User: Which surface of this bacterial helix-turn-helix transcriptional regulator does the 68-residue minibinder cover?

Target: MEYYQKQPHQGKYKNPTDCPVINTLSLISGKWKMVIFWAIVNDINRFGAIMKAVPDISKRMLTKELRELEMDELVSRQVYAEVPPRVEYSLTDRGKSLMPILEEMKRWGEMNFDQSSTQAYK

Starting binder: SIQDIFDFIYDYIQYLENEEEMKKLYEEAEKYVEEIVKEYSPEEAEEIRKEFEKQFKEAKEIKKELDQ

In silico complex, binder last:
Amino acid sequence: MEYYQKQPHQGKYKNPTDCPVINTLSLISGKWKMVIFWAIVNDINRFGAIMKAVPDISKRMLTKELRELEMDELVSRQVYAEVPPRVEYSLTDRGKSLMPILEEMKRWGEMNFDQSSTQAYK
Amino acid sequence: SIQDIFDFIYDYIQYLENEEEMKKLYEEAEKYVEEIVKEYSPEEAEEIRKEFEKQFKEAKEIKKELDQ
Repeated sequence: MEYYQKQPHQGKYKNPTDCPVINTLSLISGKWKMVIFWAIVNDINRFGAIMKAVPDISKRMLTKELRELEMDELVSRQVYAEVPPRVEYSLTDRGKSLMPILEEMKRWGEMNFDQSSTQAYK
Repeated sequence: SIQDIFDFIYDYIQYLENEEEMKKLYEEAEKYVEEIVKEYSPEEAEEIRKEFEKQFKEAKEIKKELDQ
């Protein structure tokens, strides 16, 4: 029962199928994860800046989503020794490897939905 | 800036493991607040101090909820 042991990219025993597509979607699903992910891609990568850029997100929810993105190894947290210390988030190699997939999803969305909803990020 | 202090609190507090580290974070953040308020009027300085206390308490509460 190898999937009984939880893994960052799979291993959820509640997953009804062991499908690679479903496993990939489980990393990026939810209301806020992709919006936060795209903010970080666009160098909006500090807690306060993300709060300003993502309408209606609470501090609690942003904290929770950043923990999950970090736990799933999609983003990493960097601490710079300044006064006060500065914390930035950036994509990991794993997070970067999702970019071609997300770009294709974006292209599909641009072709299949109204243009007005897809202008915020590249 | 004041926002930089708040960002520091929210980001850093999530990785603390005990009350001693929490106390050290509070003291360090308070030190930064006291440096910043030197550029403000006494009334503005007091508002900033009150906002700092509110923000730190909120961040601590969020950490407790998420650590459960």

Reply: It covers a helical face rich in arginine and lysine, plus neighbouring strands and a proline-rich loop. All structures and binding effects here are predictions, not measurements. Each mutant of the binder is compared with the reference, the best design so far.

User: Ile62 in helix 3 rests against the target's Lys59, Arg60 and Thr63. What does Ile62Lys do?

Reply: It underperforms badly in silico, with no reliable pose. Lysine probably trades nonpolar packing for repulsion from those basic neighbours.

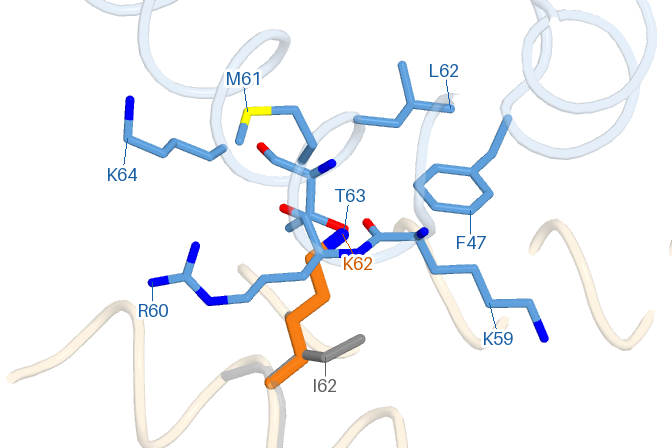
Ile62Lys overlaid on the earlier pose near target Lys59, Arg60 and Thr63, with the old side chain gray, the new orange and the target blue. Throughout, dashed lines are the polar contacts of just the one model drawn; the description keeps to bonds found in a majority of the models.

User: The binder's Asp67 forms a salt bridge with the target's Arg67. What about Asp67Glu?

Reply: This mutant outperforms in silico and becomes the reference. Glu67 makes no stable contact, while binder Asp7 gains a bridge to target Arg46. The cause of the gain is unclear.

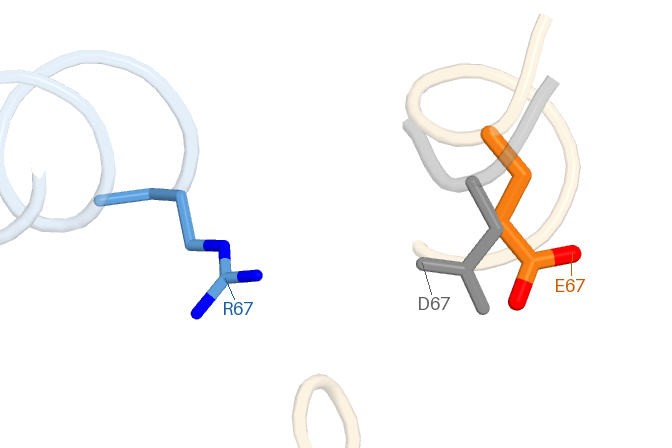
Asp67Glu beside target Arg67.

User: Next come Asp11Val, Tyr12Glu and Tyr15His in helix 1. On the target, Asp11 touches Arg77, Val87 and Tyr89; Tyr12 touches Pro85 and Val87; Tyr15 touches Glu70 and Arg77.

Reply: Together they outperform in silico, and all carry forward. Val11 nestles against the target's Phe47, Arg77, Val87 and Tyr89, Glu12 bridges to Arg77, and His15 hydrogen-bonds to Glu70 and Arg77. Better-matched chemistry is plausible, but this mutant cannot divide the credit.

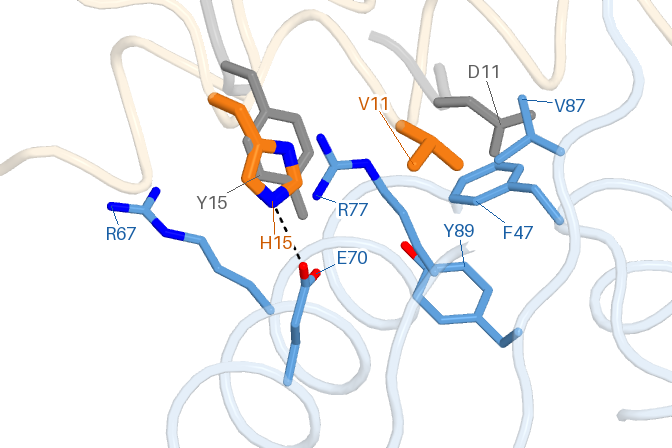
Asp11Val and Tyr15His among target Phe47, Glu70, Arg77, Val87 and Tyr89.

User: Binder Glu67 only grazes target Arg67. What if Glu67Asp reverses that substitution?

Reply: It outperforms in silico and is kept. The salt bridge returns, but since each direction has now won, the preference may depend on the surrounding sequence.

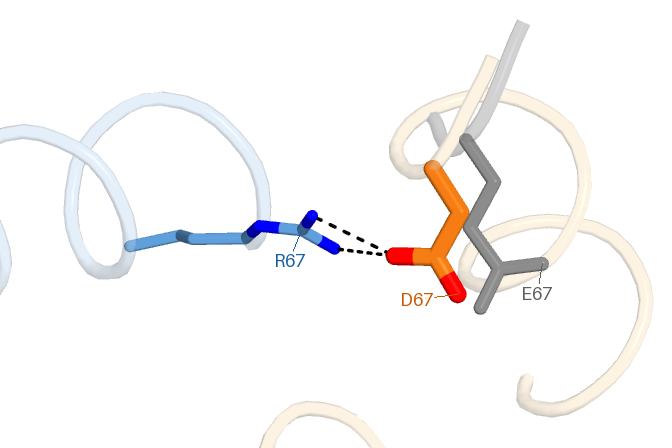
Glu67Asp beside target Arg67.

User: How about Glu28Ile in helix 2, where the glutamate has no lasting target contact?

Reply: In silico, it underperforms by a wide margin. Ile28 makes no lasting contact either, so the contacts offer little explanation.

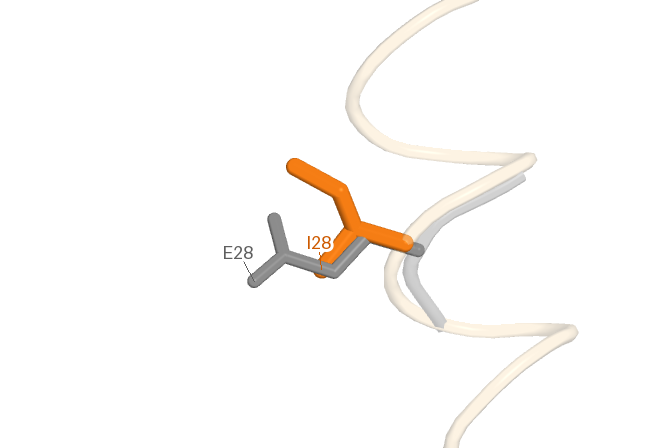
Glu28Ile, with no target residue close enough to show.

User: Tyr32 in helix 2 lies on the target's Val83, Pro84 and Pro85. And Tyr32Ser?

Reply: It ties in silico, so the reference stays. Ser32 reaches only Pro84, suggesting the ring's wider coverage is dispensable.

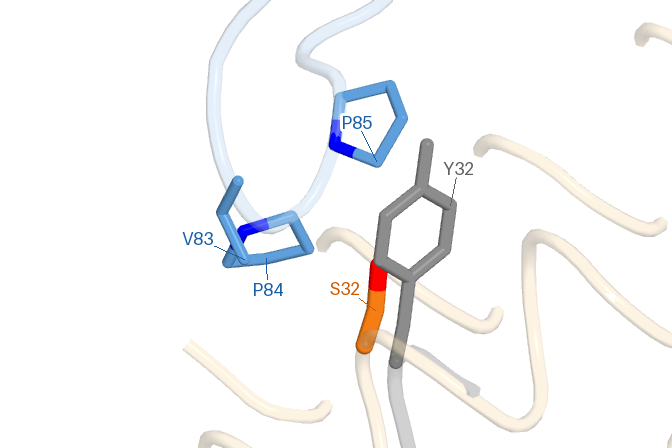
Tyr32Ser by target Val83, Pro84 and Pro85.

User: Consider Gln3Thr, Asp4Glu and Glu65Asp together. Gln3 touches target Gly48, Asp4 pairs with Arg46 and touches Pro84, and Glu65 pairs with Arg60.

Reply: The mutant draws level in silico and is not adopted. Thr3 loses contact, Glu4 leaves Arg46 and sits near the target's like-charged Glu82, and Asp65 keeps its bridge. Individual effects could be masking one another.

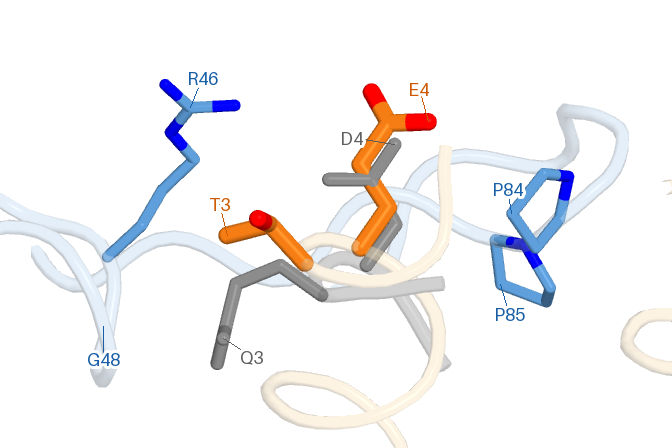
Asp4Glu and Gln3Thr near target Arg46, Gly48 and Pro84.

User: Val11 sits against the target's Phe47, Val87 and Tyr89. What happens with Val11Asp?

Reply: It underperforms heavily in silico. Asp11 hydrogen-bonds to Tyr89 but loses Phe47. This isolates valine's contribution: the greasy patch probably disfavors a buried charge.

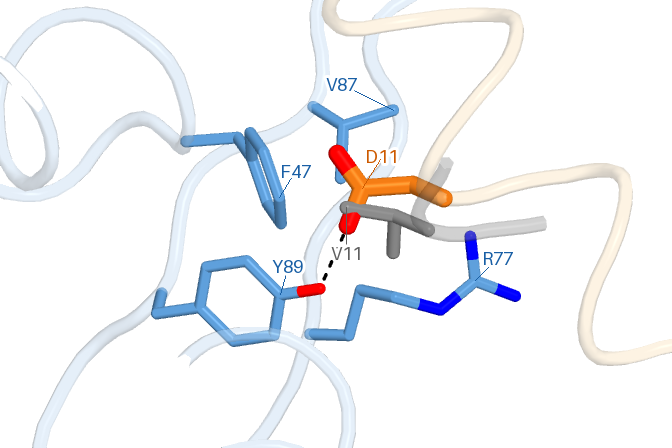
Val11Asp among target Phe47, Arg77, Val87 and Tyr89.

User: Phe8 in helix 1 covers target Pro85 and Val87. How does Phe8Lys fare?

Reply: Here the mutant underperforms sharply in silico. Lys8 touches both residues, but a flexible, charged chain probably suits them less than an aromatic ring.

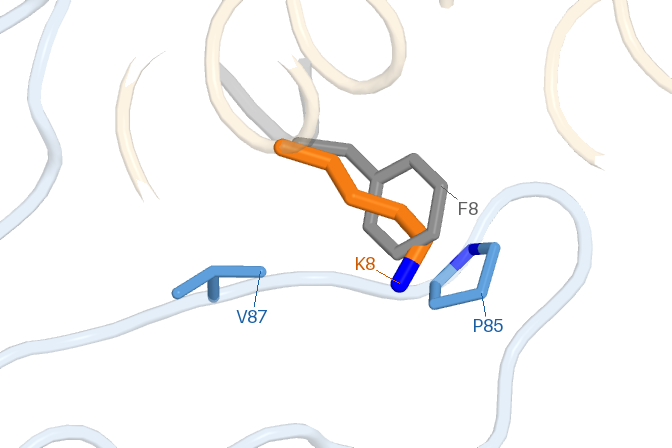
Phe8Lys against target Pro85 and Val87.

User: What of Tyr40Phe, in a binder loop that makes no consistent target contact?

Reply: It roughly matches the reference in silico and is set aside. Phe40 also stays off the target, so the hydroxyl seems unimportant.

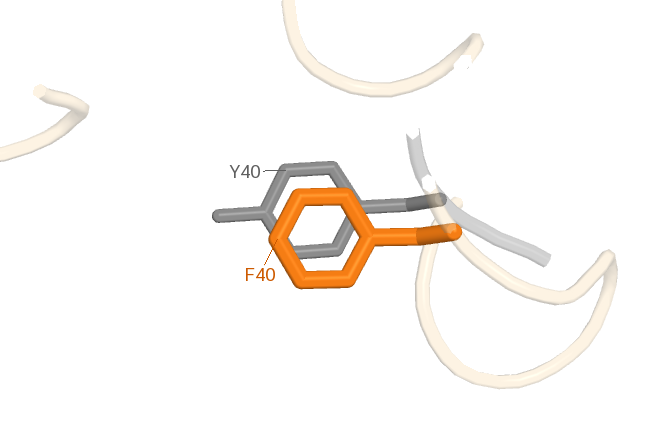
Tyr40Phe, with no target residue within drawing range.

User: Gln14 touches target Thr63 and hydrogen-bonds to Arg67. What does Gln14Arg give?

Reply: A mutant that greatly underperforms in silico. Arg14 loses Thr63 and the hydrogen bond, and lies against Arg67, where like charges likely repel.

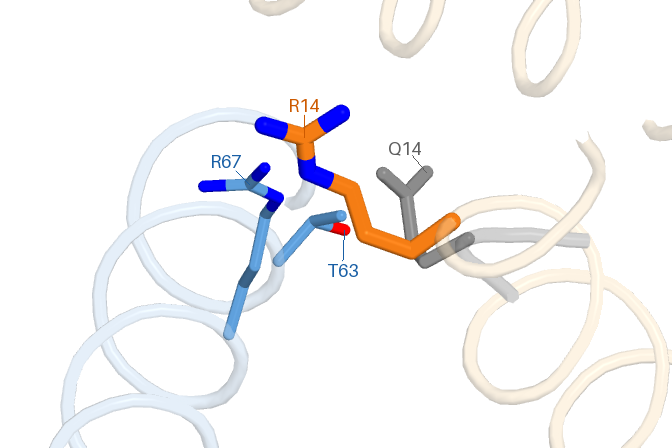
Gln14Arg near target Thr63 and Arg67.

User: Glu12 forms a salt bridge with target Arg77. What about Glu12Lys?

Reply: It underperforms in silico. Lys12 scarcely reaches Arg77, consistent with attraction turning into repulsion.

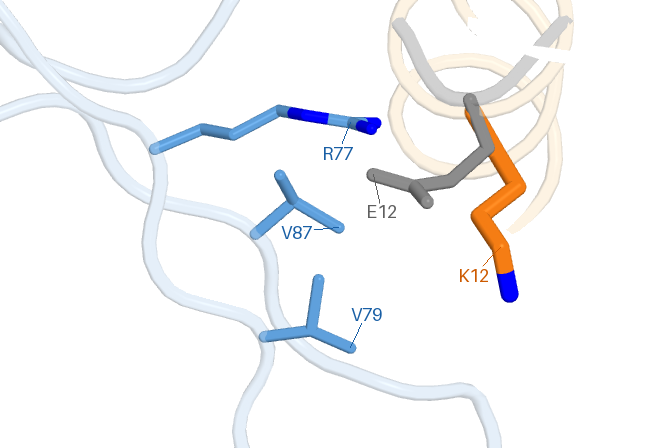
Glu12Lys near target Arg77, Val79 and Val87.

User: Now Asp7Trp, Glu65Asp and Leu66Arg. Asp7 touches target Phe47 and hydrogen-bonds to Gly48's backbone, Glu65 pairs with Arg60, and Leu66 lies across Thr63, Lys64 and Arg67.

Reply: The combination underperforms severely in silico. Trp7 touches Phe47, Gly48 and Lys59 without the hydrogen bond, Asp65 keeps its bridge, and Arg66 contacts only Arg67. Binder Val11 also loses target Val87 and Tyr89. Either bulk or added positive charge could be responsible.

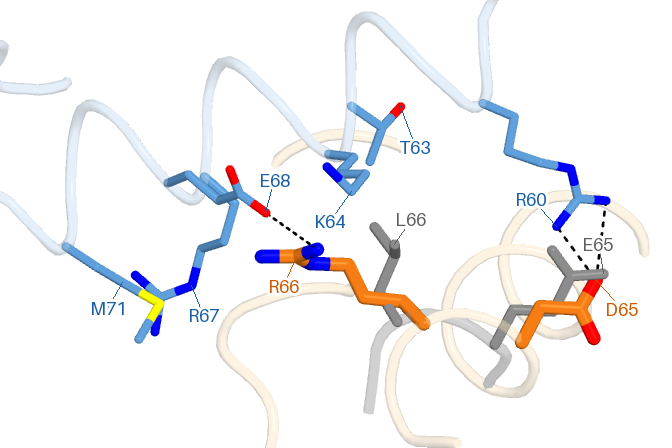
Leu66Arg and Glu65Asp near target Arg60, Thr63, Lys64 and Arg67.

User: And Asp4Glu alone, where the aspartate meets target Arg46 and Pro84?

Reply: In silico it underperforms by a lot. Glu4 keeps both contacts, though binder Phe8 loses target Val87. The earlier tie included this same substitution, so length alone cannot explain the drop.

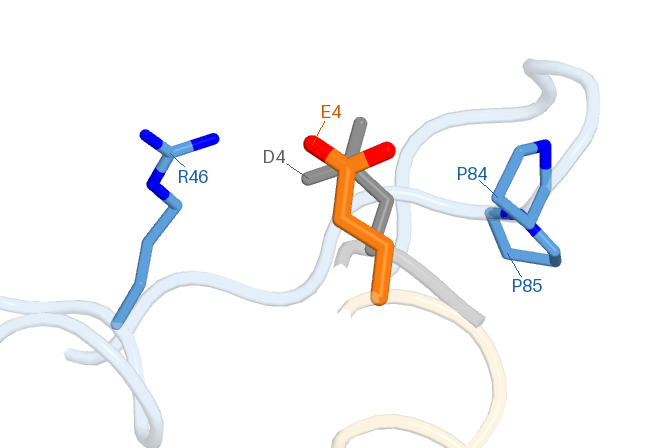
Asp4Glu near target Arg46, Pro84 and Pro85.

User: What about Asp7Gly, replacing the residue that meets target Phe47 and Gly48?

Reply: That underperforms in silico. Gly7 just brushes Phe47, and binder Phe8 and Val11 both lose target Val87. The missing hydrogen bond and a looser helix may both contribute.

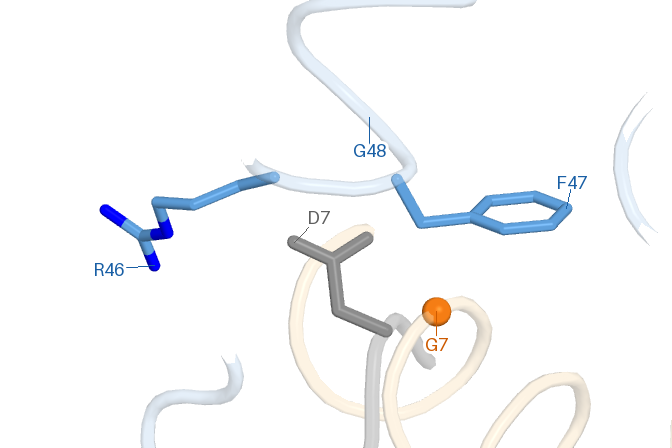
Asp7Gly near target Arg46, Phe47 and Gly48.

User: Take Gln14His, Tyr32Phe and Glu58Gln. On the target, Gln14 meets Thr63 and Arg67, Tyr32 covers Val83 through Pro85, and Glu58 pairs with Lys59.

Reply: The trio underperforms in silico. His14 and Phe32 preserve their contacts, whereas Gln58 hardly reaches Lys59. The lost salt bridge is a suspect, though it is not isolated.

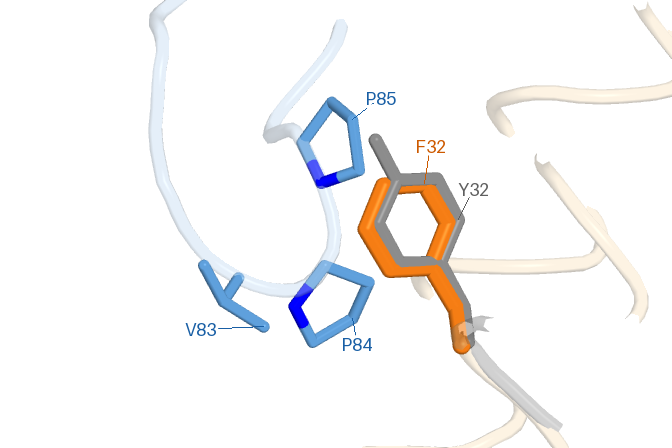
Tyr32Phe against target Val83, Pro84 and Pro85.

User: How do Phe8Val, Gln14Tyr and Glu65Gln fare together? The originals touch target Pro85 and Val87, Thr63 and Arg67, and Arg60, respectively.

Reply: They underperform steeply in silico. Val8 loses Val87, Tyr14 loses Thr63, and Gln65 trades a salt bridge for a hydrogen bond. Binder Asp67 loses its bridge too, so several losses may add up.

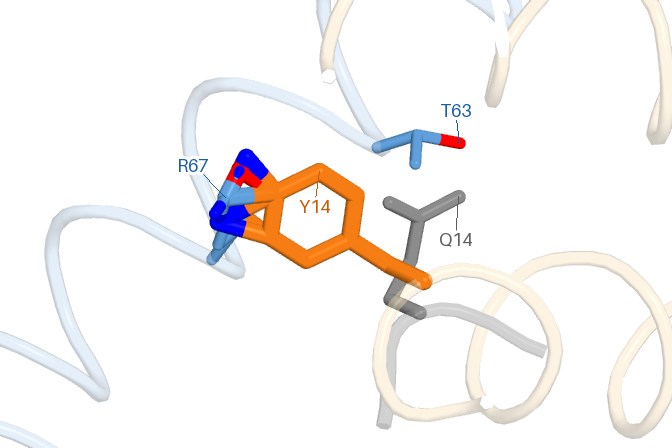
Gln14Tyr near target Thr63 and Arg67.

User: Binder Asp67 pairs with target Arg67 in the reference. What does Asp67Gln do?

Reply: It underperforms in silico. Gln67 holds no contact, and binder His15 loses target Glu70. Since glutamate did well earlier without a bridge, negative charge may matter more than the pairing itself.

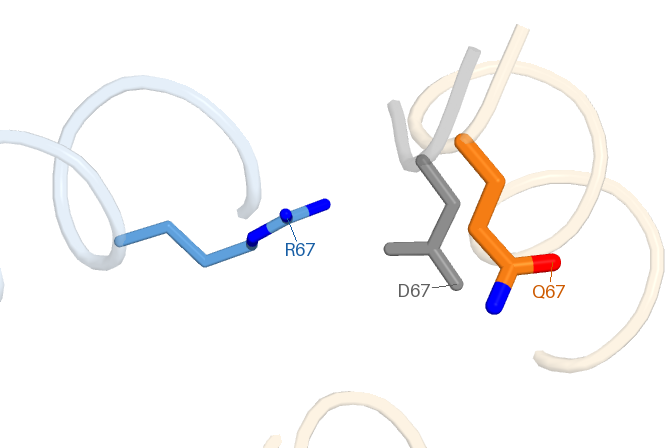
Asp67Gln beside target Arg67.

User: Which design is best overall?

Reply: The one carrying Asp11Val, Tyr12Glu and Tyr15His, with Asp67 restored. It far outperforms the start in silico, with a confidently predicted interface.

Final binder: SIQDIFDFIYVEIQHLENEEEMKKLYEEAEKYVEEIVKEYSPEEAEEIRKEFEKQFKEAKEIKKELDQ

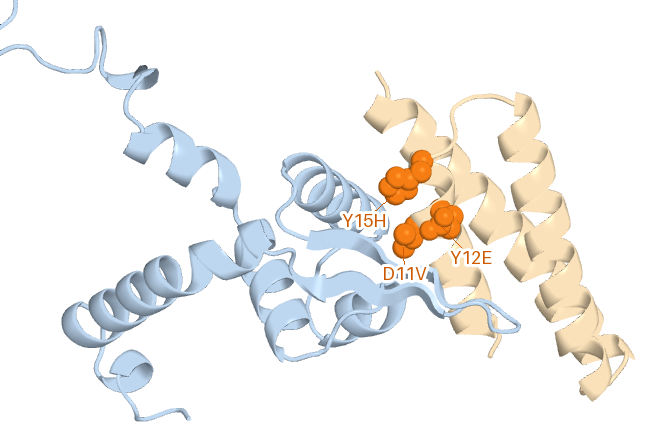
The final complex, with the target pale blue, the binder pale orange and side chains that differ from the start as orange spheres.

User: What does this target want from a binder?

Reply: The predictions favor a nonpolar centre: binder Phe8 and Val11 on the target's Phe47, Pro85, Val87 and Tyr89, with Ile62 against Lys59, Arg60 and Thr63. Around it, they favor acids: Glu12 facing target Arg77, Asp7 by Gly48, Asp4 by Arg46, and an acidic position 67 near Arg67. Neutral, hydrogen-bonding Gln14 suits target Arg67 better than arginine does. Binder His15, Glu58, Glu65 and Leu66 also make contacts, but are never varied alone.

Binder positions 32 and 40 tolerate the single substitutions tried, while Glu28 is worth keeping despite lying off the interface. The predictions argue against charges on the nonpolar patch, glycine at position 7, and lysine or arginine facing the target's basic residues.